Client: The target is the sulfurtransferase TusA from Pseudomonadota: MEAKQTLDARGLNCPLPILRTKKSLISLQSGETLKVISTDPGSLKDMSSFCSQTGNELLSSQQQGKDFEFVIRKA

The starting antibody Fv is: VH: EVQLVESGGGLVQPGGSLRLSCAASGFSISEGGIHWVRQAPGKGLEWVASIYLWNGYTSYADSVKGRFTISADTSKNTAYLQMNSLRAEDTAVYYCARNFFEITENGYIYTGMDYWGQGTLVTVSS VL: DIQMTQSPSSLSASVGDRVTITCRASQSIDDYLAWYQQKPGKAPKLLIYSASTLQSGVPSRFSGSRSGTDFTLTISSLQPEDFATYYCQQDYRRPYTFGQGTKVEIK

Here is the predicted structure of the unmutated complex.
Amino acid sequence: MEAKQTLDARGLNCPLPILRTKKSLISLQSGETLKVISTDPGSLKDMSSFCSQTGNELLSSQQQGKDFEFVIRKA
Amino acid sequence: EVQLVESGGGLVQPGGSLRLSCAASGFSISEGGIHWVRQAPGKGLEWVASIYLWNGYTSYADSVKGRFTISADTSKNTAYLQMNSLRAEDTAVYYCARNFFEITENGYIYTGMDYWGQGTLVTVSS
Amino acid sequence: DIQMTQSPSSLSASVGDRVTITCRASQSIDDYLAWYQQKPGKAPKLLIYSASTLQSGVPSRFSGSRSGTDFTLTISSLQPEDFATYYCQQDYRRPYTFGQGTKVEIK
Repeated sequence: MEAKQTLDARGLNCPLPILRTKKSLISLQSGETLKVISTDPGSLKDMSSFCSQTGNELLSSQQQGKDFEFVIRKA
Repeated sequence: EVQLVESGGGLVQPGGSLRLSCAASGFSISEGGIHWVRQAPGKGLEWVASIYLWNGYTSYADSVKGRFTISADTSKNTAYLQMNSLRAEDTAVYYCARNFFEITENGYIYTGMDYWGQGTLVTVSS
Repeated sequence: DIQMTQSPSSLSASVGDRVTITCRASQSIDDYLAWYQQKPGKAPKLLIYSASTLQSGVPSRFSGSRSGTDFTLTISSLQPEDFATYYCQQDYRRPYTFGQGTKVEIK
């Protein structure tokens, strides 16, 4: 899935990946997508909770080695 | 008002165990994180452990990994530090501190350790 | 690990003086730096977060700034109650590390 923007949050620890995700989404228009890459194991739960709380849609959540990749559609 | 109160410190022999408590009021610990930070007599501050309750993730300084366990009971709004296999170098005042963040309309707020308890003294001596 | 190098280790100043304390990170931490004040026998108190944002209830004579990996705490007009030790701390990556502290004495 090709995203409008990619956020590289590798090496950051909770809560920074979701805080940086919030910041990146501000620059997008409704319906546009953001790809987020994280190495923090807590990101799986955090990203799901963030999307649920903020009304953004978690389109995909995948693990590729030690990387966690998320694609989020801005509401 | 936000308050954190540590308890459970005391004198213990090397190899012994103690359990510290951090009772929080004025906020819910489930909305962020709790840190333990220690300060040996006459020394600076050292981060020890954290629990981030949004996802339950815990982390530890290398000097305590495998010996200390941080946990929380959200129904009691209390965090704990179980300290096992204590050594003389663990002698310190132990503080718990809140790590606060908030997602806002225009971004986020991410403070440092914005509220601290009064500390509880742990002395490890033979 | 990210080292936080703080200077000076101590200083003496008079009431009304401008005091500057510096802290250098060994690698980029963006703005994820906090300043704390600690008085003898007391817990640390947050003064500044996100490098330059003043914590609620902290007097406006305290300010923070950043230039790259160099961070500065400034007290514009030192008051008697500012006698304390000051610490910087990065909260960007674990282990969260503190500077060694700066003791400020009032003449």

Consultant: All structures and binding effects here are model predictions, not experimental findings.

Client: How does W to N at position H:54, with N to W at position H:55, fare?

Consultant: It is strongly disfavored by the calculation and discarded, leaving the starting design as the baseline. With each chain numbered sequentially (H: heavy, L: light, target unprefixed), H:W54 originally rests against I18, D46, S49 and Q53, while H:N55 hydrogen-bonds to D46 and the G42 backbone. The swap yields no reliable pose, suggesting these roles are not interchangeable.

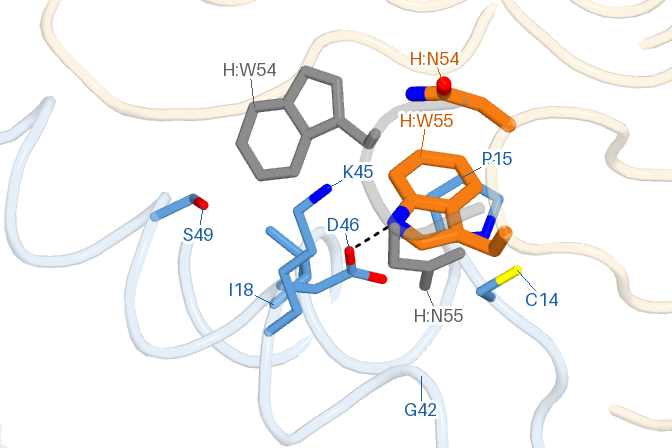
The H:54/H:55 swap near I18, G42 and D46, with old side chains gray, new ones orange and target residues blue. These views use one predicted model apiece and draw its polar contacts as dashes; the discussion ignores those that don't recur across predictions.

Client: What about F to G at position H:101 and I to V at position H:103?

Consultant: The predicted effect is very negative. In the baseline, H:F101 covers P15 and L19, and H:I103 meets K22 and F50. Shrinking both probably sacrifices hydrophobic packing, though the candidate's placement is uncertain.

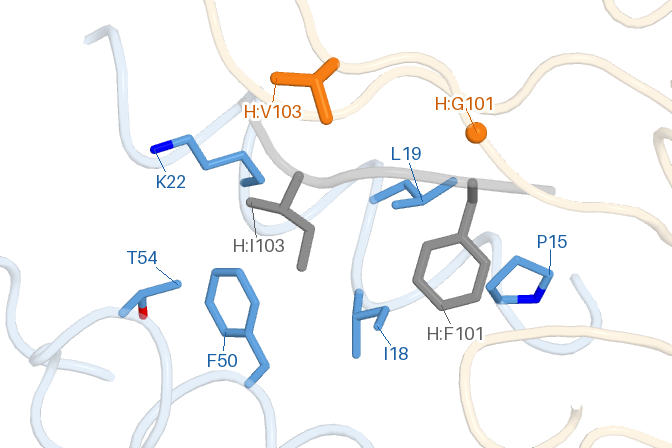
Substitutions H:G101 and H:V103 overlaid on the baseline pose near P15, L19 and F50.

Client: And Y to S at position H:57 with R to M at position L:94?

Consultant: This underperforms badly in silico, with no dependable pose. Serine may be too small to replace tyrosine against C14 and P41, but the substitution of L:R94, which contacts N13, could also matter.

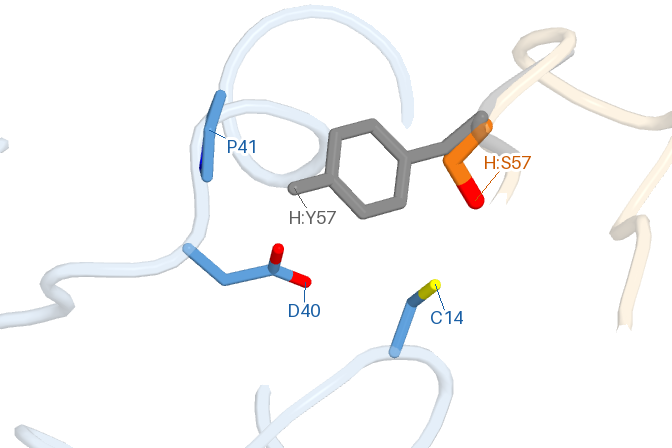
Substitution H:S57 overlaid on the baseline pose near C14, D40 and P41.

Client: Suppose Y to M at position H:57 accompanies R to Y at position L:94?

Consultant: The modelled interface deteriorates sharply. L:Y94 keeps the N13 contacts, whereas H:M57 trades C14 and P41 for D40, hinting that the original ring fits better.

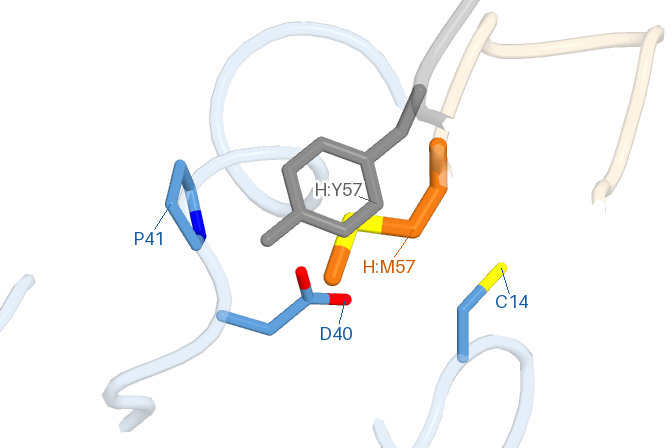
Substitution H:M57 near C14, D40 and P41.

Client: What of Y to R at position H:52 and E to D at position H:105?

Consultant: They are predicted to be severely damaging, and the pose becomes unclear. H:Y52 lies against C14, P15 and D46, while H:E105 only grazes K22 and I26. Arginine could complement D46's charge but probably cannot reproduce the ring's packing.

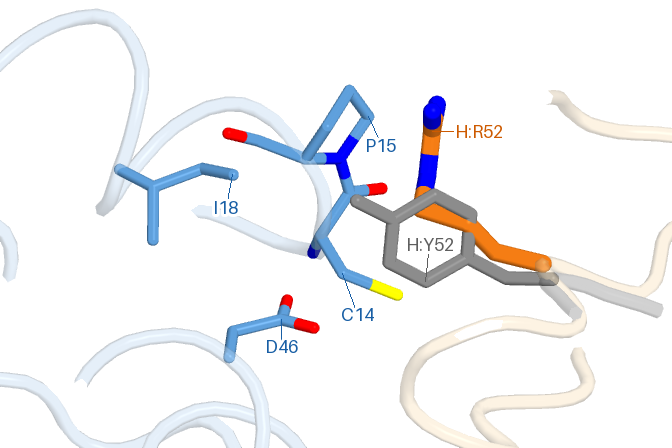
Substitution H:R52 overlaid on the baseline pose near C14, P15 and D46.

Client: And Y to I at position H:52 with G to L at position H:107?

Consultant: The calculation heavily disfavors this candidate and cannot place it reliably. Isoleucine removes the same ring, and leucine might crowd K22, K23 and I26, which glycine merely brushes.

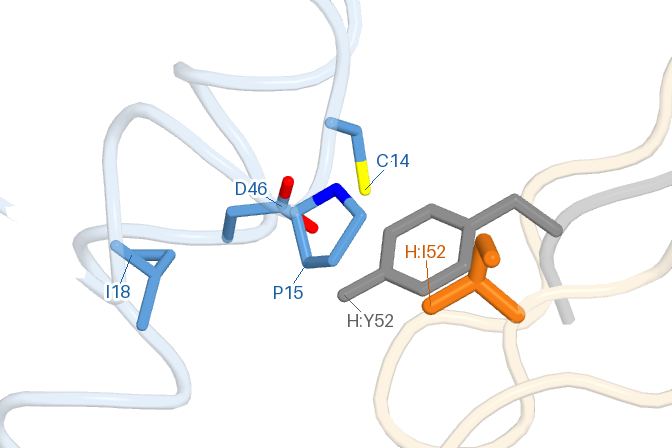
Substitution H:I52 near C14, P15 and D46.

Client: How about T to L at position H:104 and Y to F at position L:96?

Consultant: The predicted effect is negative. H:104 keeps its backbone hydrogen bond to K22, H:E105 adds another, and H:W54 reaches C14. However, L:96 loses its faint contact with N13 and C14, and L:R94 its backbone bond to N13. The tyrosine hydroxyl may help position that loop.

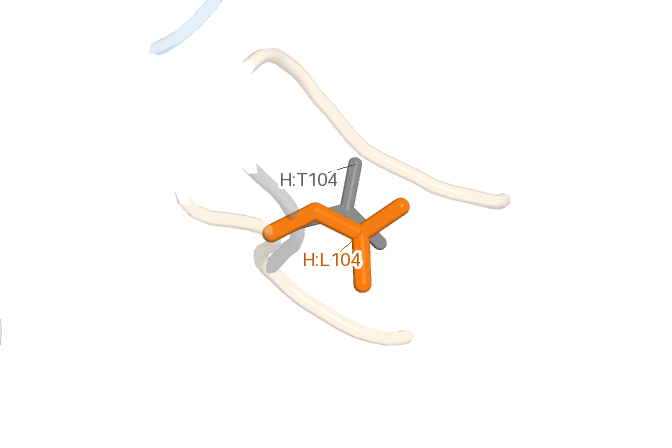
Substitution H:L104, with no target residue close enough to draw.

Client: What follows from Y to F at position H:108 and R to H at position L:93?

Consultant: The pair greatly underperforms in silico. The original residues touch L19 and G11, respectively. Without a trustworthy new pose, the contacts do not explain so large a drop.

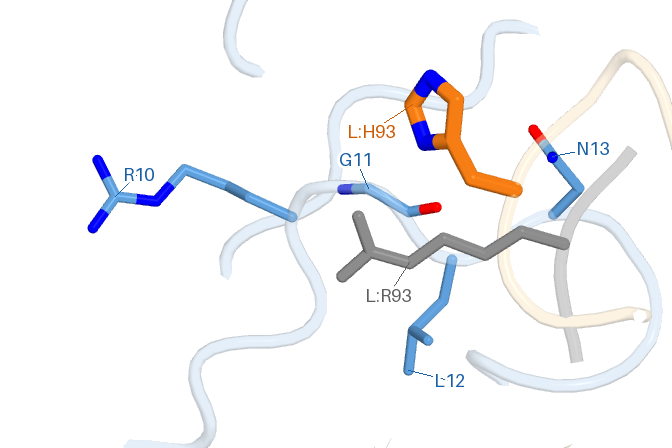
Substitution L:H93 near R10, G11, L12 and N13.

Client: And T to I at position H:104 with D to R at position L:91?

Consultant: This is favored by the calculation, and both substitutions enter the baseline. H:I104 retains the backbone bond to K22, and H:E105 gains one; L:91 still only skims L16. That extra bond also appears in the disfavored H:L104 candidate, so the contacts alone do not explain the gain.

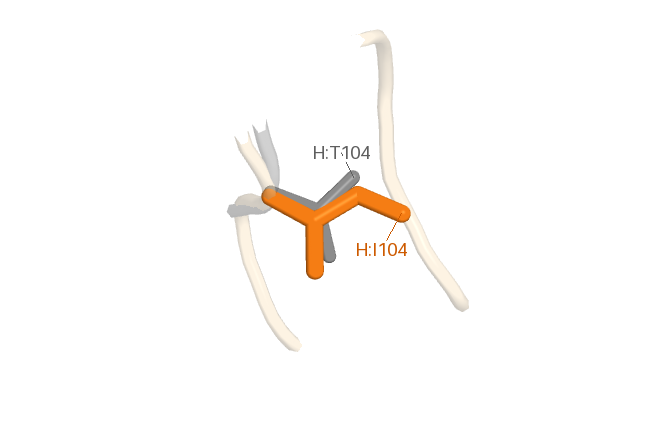
Substitution H:I104, with no target residue close enough to draw.

Client: What about Y to I at position H:52 and I to Q at position H:104?

Consultant: The modelled interface deteriorates. H:Q104 preserves the K22 bond, but H:I52 keeps only C14, losing P15 and D46, which tyrosine hydrogen-bonds in this baseline. The bonds from H:N55 to G42 and L:R94 to N13 also disappear, so tyrosine may support its neighbors.

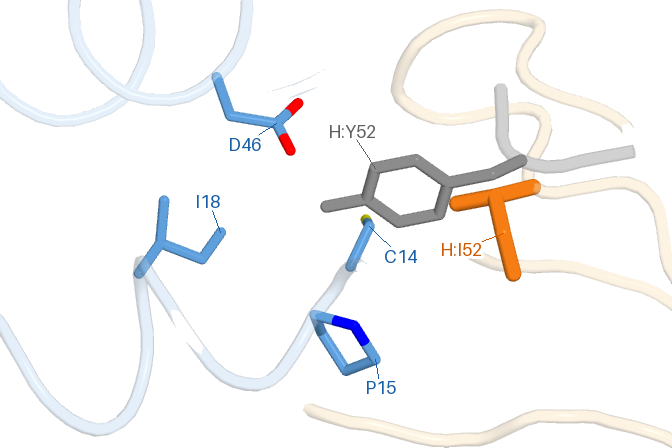
Substitution H:I52 beside C14, P15, I18 and D46.

Client: And Y to S at position H:52 with G to N at position H:107?

Consultant: That is predicted to be highly damaging. H:S52 scarcely reaches C14, and H:N55 loses its G42 bond. A new hydrogen bond from H:N107 to K23 and contact between H:Y57 and G42 apparently cannot compensate.

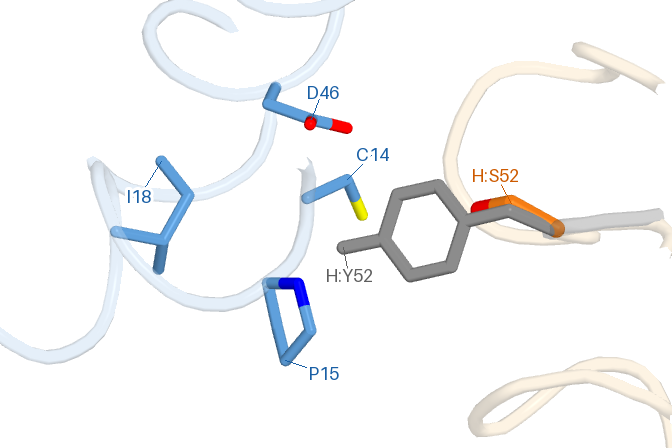
Substitution H:S52 near C14, P15 and D46.

Client: How do I to F at position H:103 and R to Y at position L:91 fare?

Consultant: The modelled interface improves, and both join the baseline. H:F103 adds I18 and L19 to the K22 and F50 contacts, plausibly filling a hydrophobic patch more completely. L:Y91 has no persistent target contact, yet L:Y32 gains packing against R20, L:Y92 reaches L16, and L:R94 bonds to the C14 backbone. H:E105 loses its K22 bond. Either substitution could drive the gain.

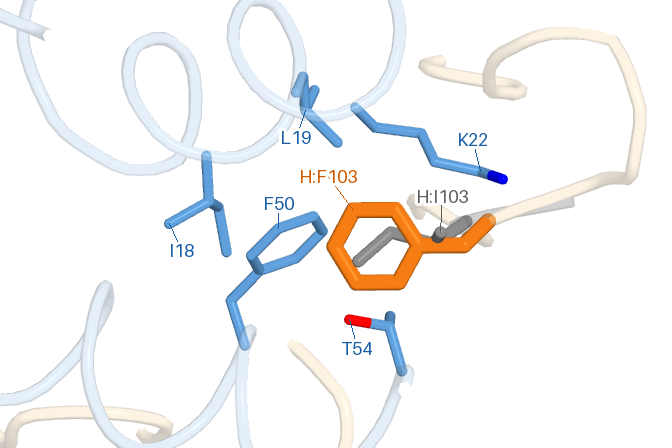
Substitution H:F103 near I18, L19, K22 and F50.

Client: What of Y to D at position H:52 and R to Q at position L:94?

Consultant: The predicted effect is strongly negative, with no convincing pose. Aspartate may repel D46, tyrosine's hydrogen-bond partner, and glutamine may not reproduce arginine's contacts with N13 and C14.

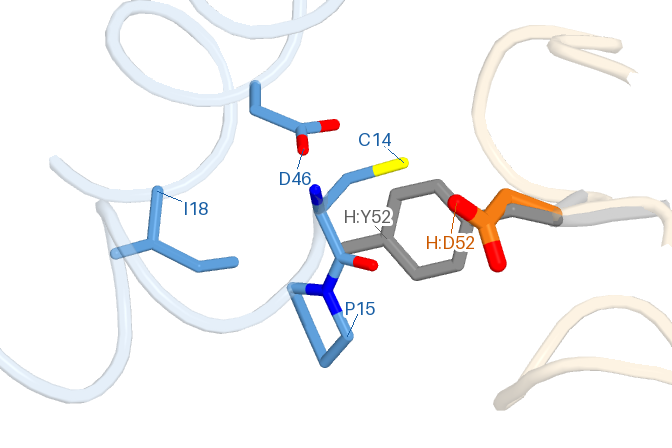
Substitution H:D52 overlaid on the baseline pose near C14, P15 and D46.

Client: And F to S at position H:101 with D to Y at position L:30?

Consultant: This candidate underperforms severely in silico, and its placement is unresolved. It removes both the ring against P15, I18 and L19 and the charge that forms a salt bridge with R20; either loss could be costly.

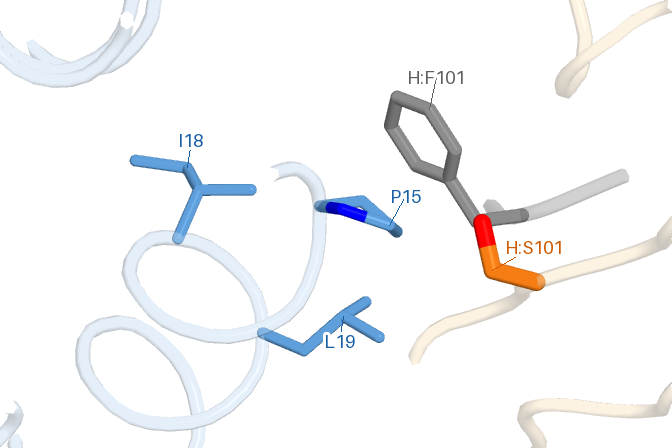
Substitution H:S101 near P15, I18 and L19.

Client: Suppose Y to W at position H:108 accompanies R to L at position L:93?

Consultant: They are strongly disfavored by the calculation, and no reliable pose emerges. Tryptophan may be too bulky for tyrosine's place against L19 and K23, while leucine's side chain cannot replace arginine's hydrogen bond to the G11 backbone.

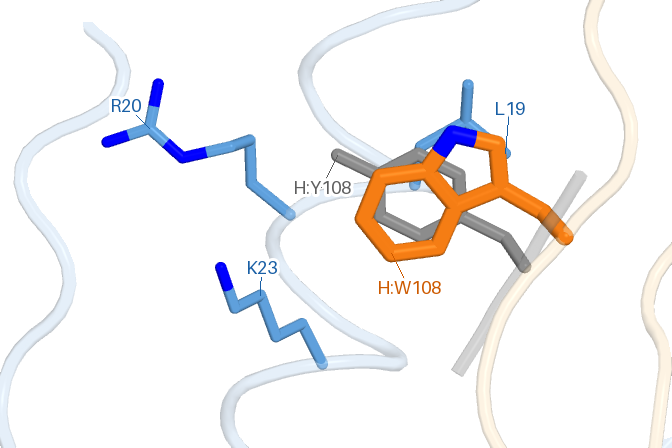
Substitution H:W108 near L19, R20 and K23.

Client: How about F to N at position H:103 and D to L at position L:30?

Consultant: The combination is predicted to be very damaging, leaving the pose uncertain. Polar asparagine seems ill suited to I18, L19 and F50, and leucine cannot keep the R20 salt bridge.

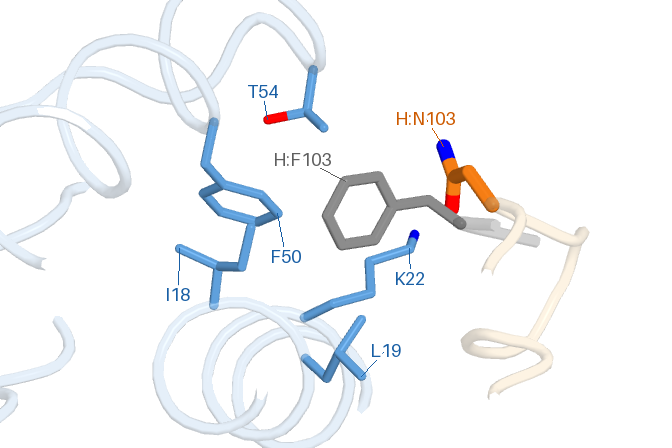
Substitution H:N103 overlaid on the baseline pose near I18, L19 and F50.

Client: And F to I at position H:103 with N to D at position H:106?

Consultant: It underperforms in silico. H:I103 gives up I18 and L19, and H:D106 loses the backbone bond to K23, only brushing I26. H:Y52 also loses D46, and H:W54 loses S49. This fits a preference for phenylalanine without isolating it.

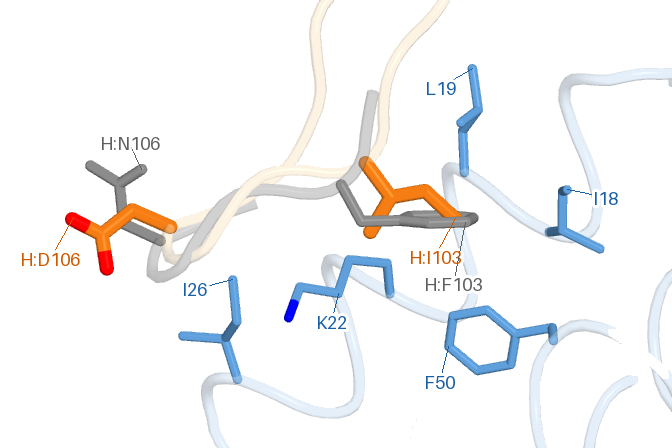
Substitutions H:I103 and H:D106 near I18, L19, K22, I26 and F50.

Client: What about I to W at position H:104 and E to D at position H:105?

Consultant: The modelled interface deteriorates greatly. H:W104 loses the backbone bond to K22, while H:105 remains marginal. The bonds from H:Y52 to D46 and H:N55 to G42 vanish too, suggesting that the altered loop shifts the wider interface.

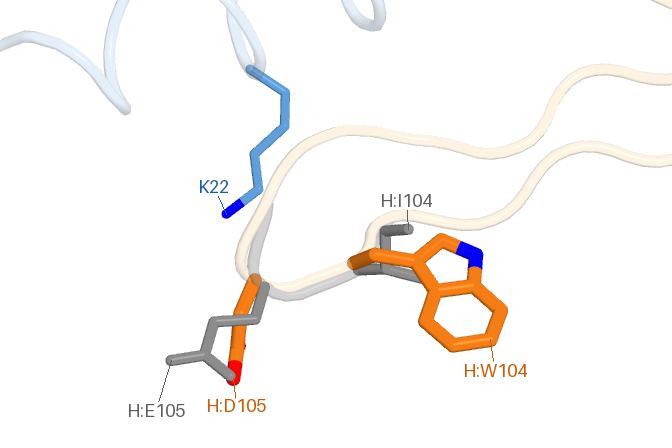
Substitutions H:W104 and H:D105 near K22.

Client: Which design is best overall?

Consultant: The one carrying H:F103, H:I104 and L:Y91. It far outperforms the start in silico, with a confidently predicted interface: VH: EVQLVESGGGLVQPGGSLRLSCAASGFSISEGGIHWVRQAPGKGLEWVASIYLWNGYTSYADSVKGRFTISADTSKNTAYLQMNSLRAEDTAVYYCARNFFEFIENGYIYTGMDYWGQGTLVTVSS VL: DIQMTQSPSSLSASVGDRVTITCRASQSIDDYLAWYQQKPGKAPKLLIYSASTLQSGVPSRFSGSRSGTDFTLTISSLQPEDFATYYCQQYYRRPYTFGQGTKVEIK

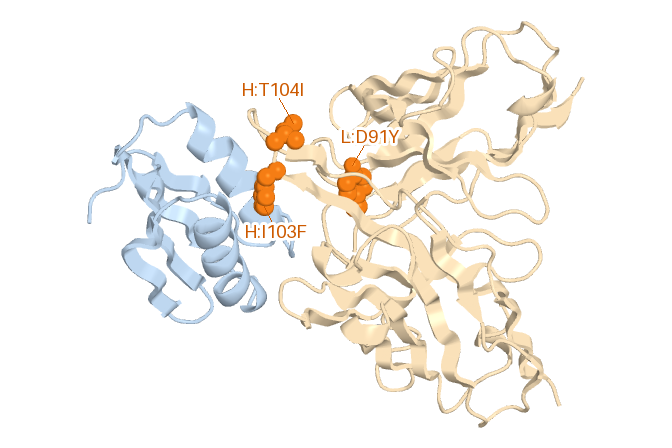
The final complex, with the target pale blue, the binder pale orange and side chains differing from the start as orange spheres.

Client: What does this target want from a binder?

Consultant: The predictions favor aromatic coverage of the hydrophobic surface formed by P15, L16, I18, L19 and F50, supplied by H:F101, H:F103, H:Y108 and H:Y110. Around C14 and D46, they favor rings at H:Y52, H:W54 and H:Y57 beside a small hydrogen-bonding H:N55. On the light chain, they favor acidic L:D30 opposite R20, tyrosines L:Y32 and L:Y92 against L16, and arginines L:R93 and L:R94 bonding to the loop from G11 to C14. H:104 and H:106 contribute backbone bonds to K22 and K23, so loop shape probably matters there.

Because the substitutions come in pairs, individual preferences remain inferences. Still, the predictions argue against replacing H:Y52, shrinking H:101 or H:103, removing the L:30 charge, or putting tryptophan at H:104 or H:108.